The target is a bacterial addiction module antidote protein of the HigA family, the antitoxin of a toxin–antitoxin pair. Its binding site is largely helical, with hydrophobic side chains lying between acidic residues and arginines, and a loop near the N terminus along one edge.

Target sequence: MTVIIRKRRPTAPGEILIESILRPRGISISRFAEAVGCSRKHMSDIVNGKVRVEGNMAARIGKVLGTSAQVWINLQAAVDGFEAERAMRRWKPRMTFPPMDQAA

Starting nanobody: QVQLQESGGGLVQPGGSLRLSCAASGRIGPYTSSSWFRQAPGKEREFVATALWHGNITFYADSVQGRFTVSRDNAKNTVYLQMNSLKPEDTAVYYCAIFQKTDHGKGQRYWGQGTQVTVSS

Folding the sequences together gives this model.
Amino acid sequence: MTVIIRKRRPTAPGEILIESILRPRGISISRFAEAVGCSRKHMSDIVNGKVRVEGNMAARIGKVLGTSAQVWINLQAAVDGFEAERAMRRWKPRMTFPPMDQAA
Amino acid sequence: QVQLQESGGGLVQPGGSLRLSCAASGRIGPYTSSSWFRQAPGKEREFVATALWHGNITFYADSVQGRFTVSRDNAKNTVYLQMNSLKPEDTAVYYCAIFQKTDHGKGQRYWGQGTQVTVSS
């Protein structure tokens, strides 16, 4: 039997946050929400993948954890790119401008 | 499937150094993380360090900041914990853990079996 493995959705920044940082360090969702200045529900939605980590929230997370905002922005961008390519699978360009190689 | 094996523990005097290794035998995909934990007798397992492989970012517990360093050798599929300026309170069993998505799309945490570090004069 041939198993077809499709490219999987990248790990969301919220999943990295909860599984790689908060849970290992014993930081509750409530305490982290307080630290970044959002509701517990909003933070819960982030770690459960229901809400994106946008630039403002990425910066707050970075300040609280001592990272750049770019770390969190990049993680979200991977998810956004995956979703955009899936959403545009059936979209067809009306024309293209492919690279042109110089003939010798 | 990822399987982990820690090594490099042992007995060392205060002020000494050890380097722990965590060899992973599975394919490690992008956006995974590696963590070190430790557990002293009679205490709960506590966080030591986490490395996010994407972005090359590391977090340390306050008690080890500046003394411990996480690194990796992707060719050997191995994560290291360099422990310098060791203190008796660092005595514990040290565990390596990896978090990554599986082929089935769910995140999974894998643990090693631990390696003993004893800091005693």

Residues are numbered sequentially along each chain, not by an antibody scheme. All structures and effects described here come from computer modelling, with no measurement behind them. Each mutant is made from the best design so far, called the reference, and compared with it.

The first mutant changes the nanobody's Phe59 to Trp in CDR2 and Arg109 to Tyr in CDR3. It is a poorer predicted binder. Phe59 lies against target Ile21, Leu65 and Thr67, whereas the larger Trp keeps only Ile21. Tyr109 retains the hydrogen bond to the backbone of target Glu19 but cannot reproduce arginine's salt bridge with it. Either loss could be responsible.

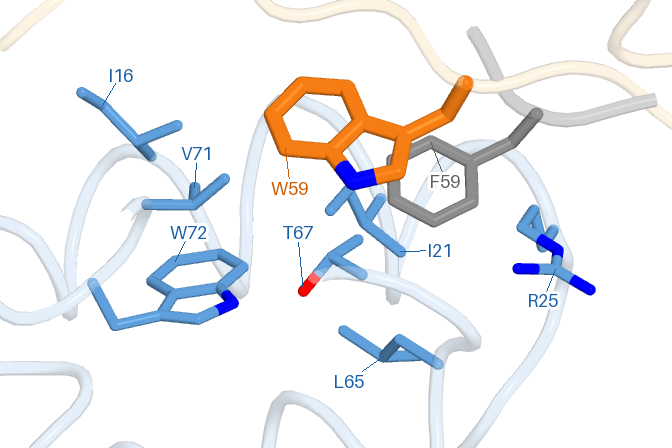
Phe59 to Trp near target Ile21, Leu65 and Thr67, with the old side chain gray, the new one orange and target residues blue. The close-ups each come from a single predicted structure, whose polar contacts are dashed; the text counts only contacts that most of the models share.

Changing Leu52 to Phe in CDR2 reduces predicted binding. Leucine rests on target Ile16, and the ring reaches Ile21 as well. The added hydrophobic contact looks favorable, so the contacts do not explain the result.

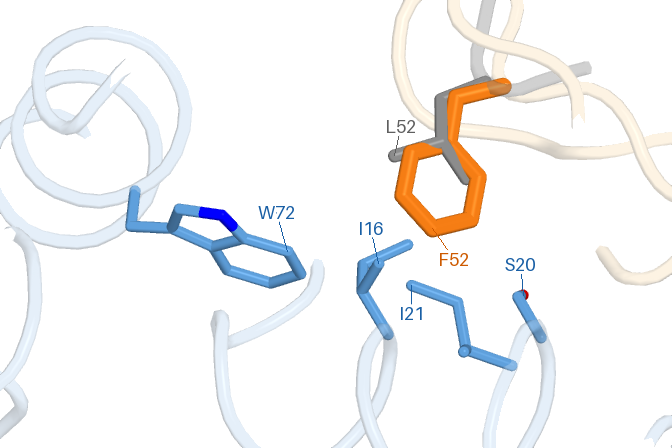
Leu52 to Phe beside target Ile16, Ser20 and Ile21.

With Phe99 to Tyr and Asp103 to Glu, both in CDR3, the mutant scores below the reference. Tyr99 adds a hydrogen bond to target Glu15, while Glu103, like the aspartate, only grazes target Arg8. The nanobody also shifts: Phe47 leaves target Pro24 and Phe59 leaves target Leu65, though both find other partners. That rearrangement may outweigh the new bond.

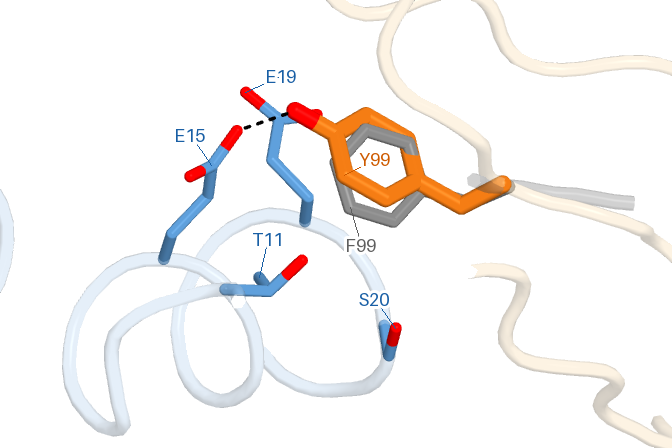
Phe99 to Tyr near target Glu15 and Glu19.

Combining Thr32 to Ile in CDR1 with Asp103 to Glu gives a better predicted binder. Thr32 has no lasting contact, but the larger, nonpolar isoleucine settles against target Thr11 and Ile16. Glu103, one carbon longer than aspartate, now forms a salt bridge with target Arg8. Both may contribute, and both enter the new reference.

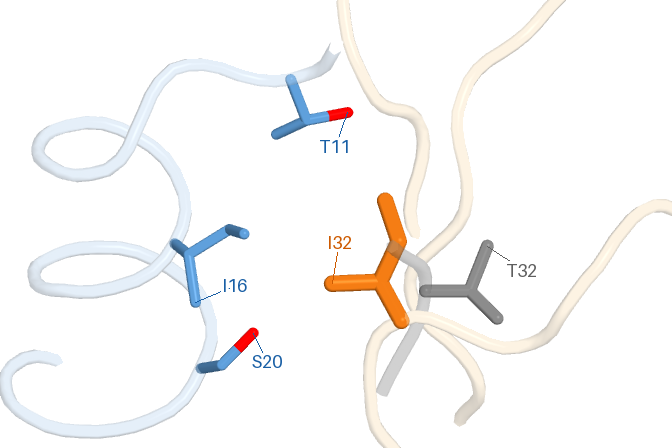
Thr32 to Ile beside target Thr11 and Ile16.

The next mutant, Ile32 to Asn with Ile57 to Leu in CDR2, is expected to be a much weaker binder. Leu57 covers target Thr67 and Val71 just as isoleucine does, but polar Asn32 lets go of target Thr11 and Ile16. The nanobody's Arg27 also meets target Arg8, gaining a backbone hydrogen bond but bringing like charges together. Lost packing at position 32 is a plausible cause, though it is not isolated.

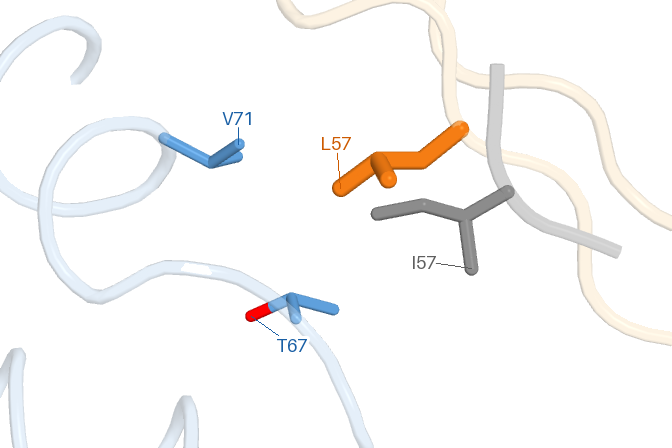
Ile57 to Leu beside target Thr67 and Val71.

Pro30 to Glu in CDR1, together with Leu52 to Val, leaves predicted binding essentially unchanged. Glu30 forms a salt bridge with target Arg6, where proline has no steady partner, and Val52 trades target Ile16 for Ile21. The effects may be small or may cancel, and neither substitution is kept.

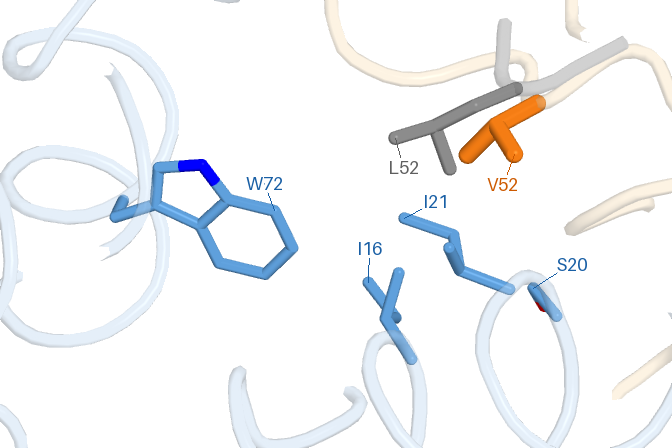
Leu52 to Val near target Ile16, Ser20 and Ile21.

A mutant carrying Ser33 to Tyr in CDR1 and Phe59 to Tyr is far less likely to bind, by the model. No reliable binding arrangement emerges, so its contacts cannot be read. In the reference, small Ser33 hydrogen-bonds to target Ser20, and Phe59 lies on target Ile21, Arg25 and Leu65. A ring may be too bulky at the first position, or a hydroxyl unwelcome at the second.

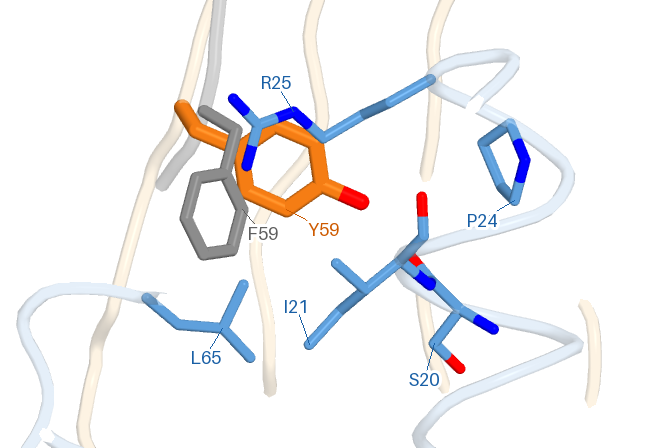
Phe59 to Tyr, overlaid on the reference pose, near target Ile21, Arg25 and Leu65.

Ser35 to Leu in CDR1 yields a poorer predicted binder. Serine only brushes target Pro24, while leucine packs against it, and the nanobody's Thr50 gains a hydrogen bond to the backbone of target Ser20. Nothing in these contacts accounts for the decline.

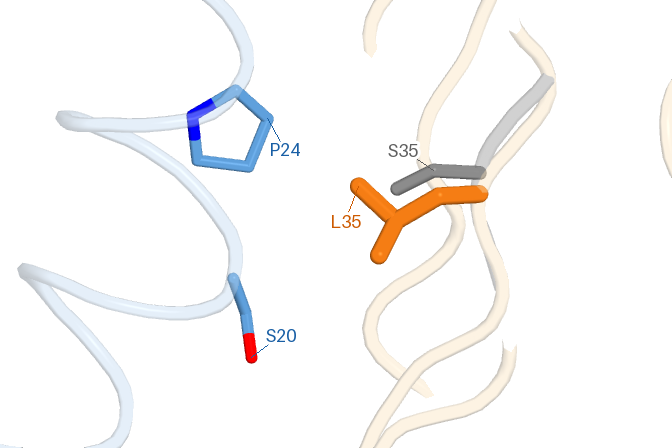
Ser35 to Leu near target Ser20 and Pro24.

When Thr50 to Ser in CDR2 accompanies Phe99 to Trp, predicted binding is reduced. Ser50 gives up a marginal contact with target Pro24. Trp99 keeps target Glu19 but exchanges Glu15 for Thr11, and the backbone of the nanobody's Gly107 loses its hydrogen bond to that glutamate. The larger ring may unsettle CDR3, although the serine could share the blame.

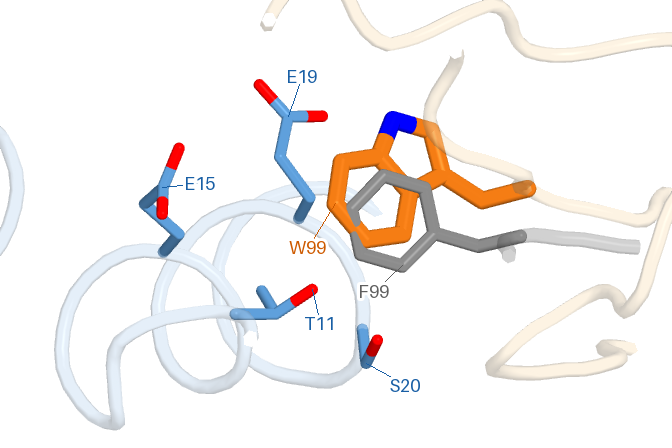
Phe99 to Trp near target Thr11, Glu15 and Glu19.

His54 to Val in CDR2 scores below the reference. Both side chains contact target Leu75, and the nanobody's Leu52 gains target Ile21. The smaller valine may cover the leucine less well, but the contacts give no clear explanation.

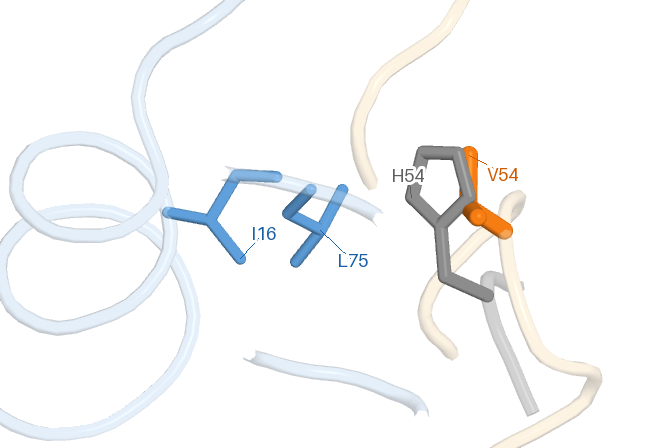
His54 to Val near target Ile16 and Leu75.

Ser35 to Ala with Gly107 to Asn in CDR3 is expected to bind more weakly. Alanine loses the faint contact with target Pro24. Asn107 merely skims target Thr11 and Glu15, without glycine's backbone hydrogen bond, and Phe99 also parts from target Glu15. A side chain at 107 may keep the loop from approaching closely.

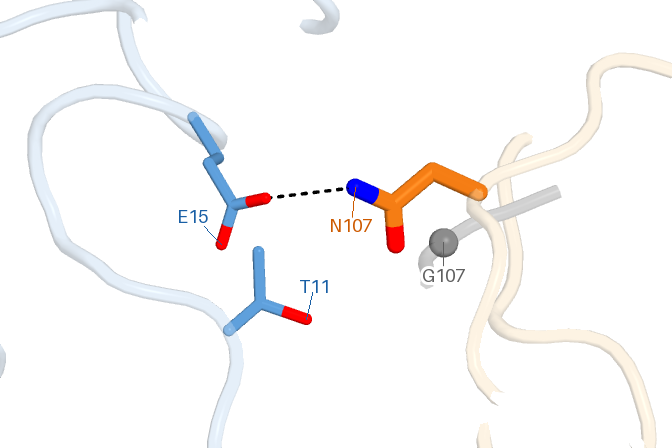
Gly107 to Asn near target Thr11 and Glu15.

Pairing Phe59 to Ala with Glu103 to Phe sharply reduces predicted binding. Alanine still meets target Arg25 but is too short for Ile21 and Leu65. Phe103 lies against target Arg8 with no charge to sustain the salt bridge. Hydrophobic packing and an ion pair disappear together, so their costs cannot be separated.

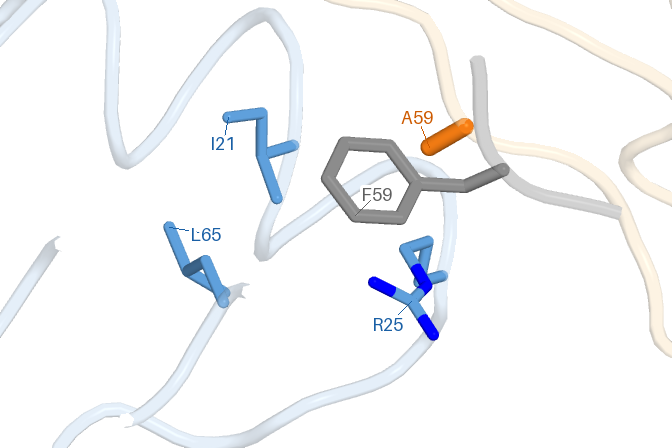
Phe59 to Ala near target Ile21, Arg25 and Leu65.

His54 to Val combined with Gly55 to Ile, also in CDR2, is more likely to bind, by the model. Gly55 has no stable contact, whereas Ile55 covers target Val71 and Leu75. Val54 leaves Leu75 and only grazes target Ile16. Ile32 and Leu52 lose Ile16, with Leu52 moving onto target Ser20 and Ile21. Since Val54 alone is unfavorable, the gain points to Ile55, probably through its fit to the hydrophobic patch. The pair becomes part of the reference.

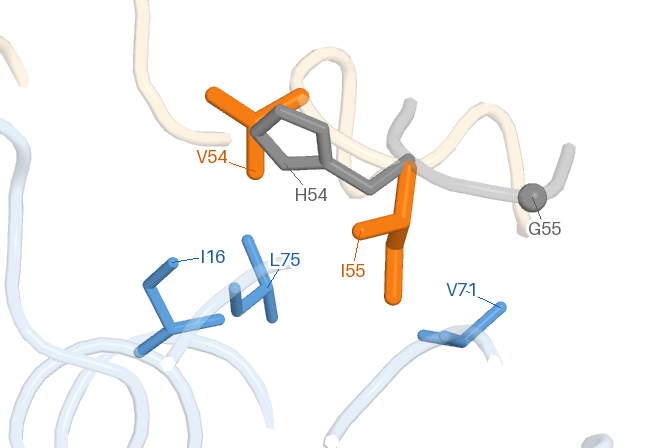
His54 to Val and Gly55 to Ile near target Ile16, Val71 and Leu75.

Phe99 to Tyr, now made alone, improves predicted binding and is carried forward. The ring still lies on target Glu15 and Glu19, and its hydroxyl can donate the new hydrogen bond to Glu15. Leu52 regains target Ile16, and Lys101 hydrogen-bonds to target Thr11. The same tyrosine appears in an earlier, poorer mutant whose pose shifts, which suggests that its value depends on the rest of the interface.

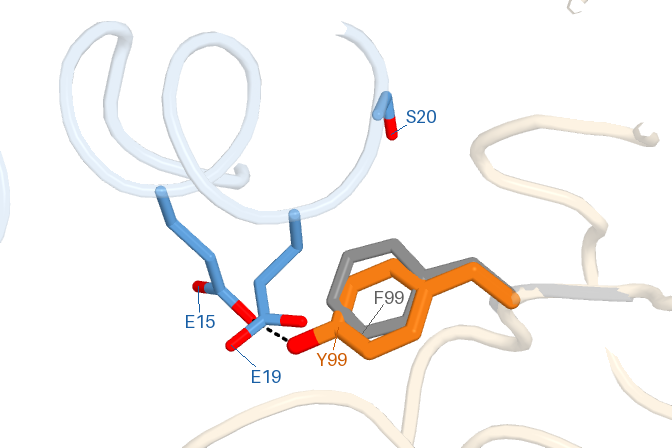
Phe99 to Tyr beside target Glu15, Glu19 and Ser20.

Gly29 to Phe in CDR1 scores about level with the reference and is not retained. The ring reaches target Arg8, where glycine makes no steady contact, but Lys101 loses its hydrogen bond to target Thr11. The gain and loss may balance.

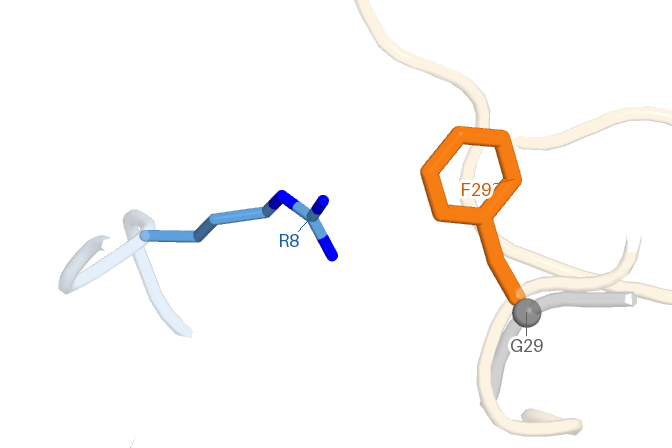
Gly29 to Phe beside target Arg8.

Ile32 to Asn with Gly107 to Glu gives a much poorer predicted binder. Asn32 stays against target Thr11 and even hydrogen-bonds to it. Glu107, however, loses glycine's backbone hydrogen bond and places a negative charge near target Glu15 and Glu19, while the contacts of Lys101 rearrange. Repulsion is a likely cause, but Asn32 occurs in another steep decline and may contribute too.

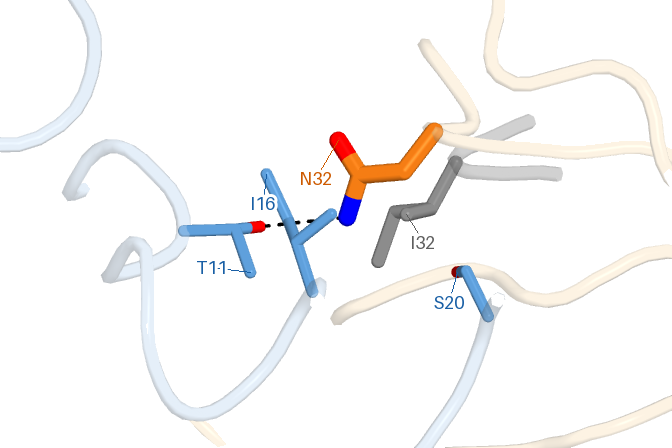
Ile32 to Asn near target Thr11, Ile16 and Ser20.

The best design overall carries Thr32 to Ile, His54 to Val, Gly55 to Ile, Phe99 to Tyr and Asp103 to Glu. It is a far better predicted binder than the starting nanobody, and its interface is modelled with confidence.

Final nanobody: QVQLQESGGGLVQPGGSLRLSCAASGRIGPYISSSWFRQAPGKEREFVATALWVINITFYADSVQGRFTVSRDNAKNTVYLQMNSLKPEDTAVYYCAIYQKTEHGKGQRYWGQGTQVTVSS

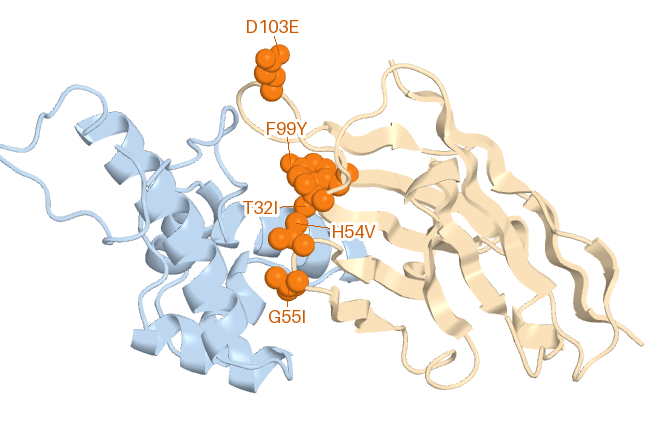
The final complex, with the target pale blue, the nanobody pale orange and the substituted side chains as orange spheres.

Against this target, the predictions favor well-fitted nonpolar side chains over the hydrophobic surface: Leu52 on target Ile16 and Ile21, Ile55 on target Val71 and Leu75, Phe59 on target Ile21 and Leu65, and Ile32 beside target Thr11. Framework Phe37 and Phe47 cover target Pro24, though neither is varied here.

Around target Glu15 and Glu19, they favor hydrogen-bond donors and positive charge, supplied by Tyr99, the backbone of Gly107, Lys106 and Arg109. Small, polar Ser33 pairs with target Ser20. Glu103 is retained, but its salt bridge with target Arg8 is not among the final contacts, so its role is less certain.

The predictions disfavor Phe at 52, Leu at 35, and Val at 54 without Ile55. On the weaker evidence of double mutants, they also argue against replacing Phe59 or Gly107, especially with an acid at 107, and against Asn at 32, Tyr at 33 and Trp at 99. Extra contacts alone do not ensure better predicted binding; the favored substitutions suit the local chemistry while keeping the nanobody in place.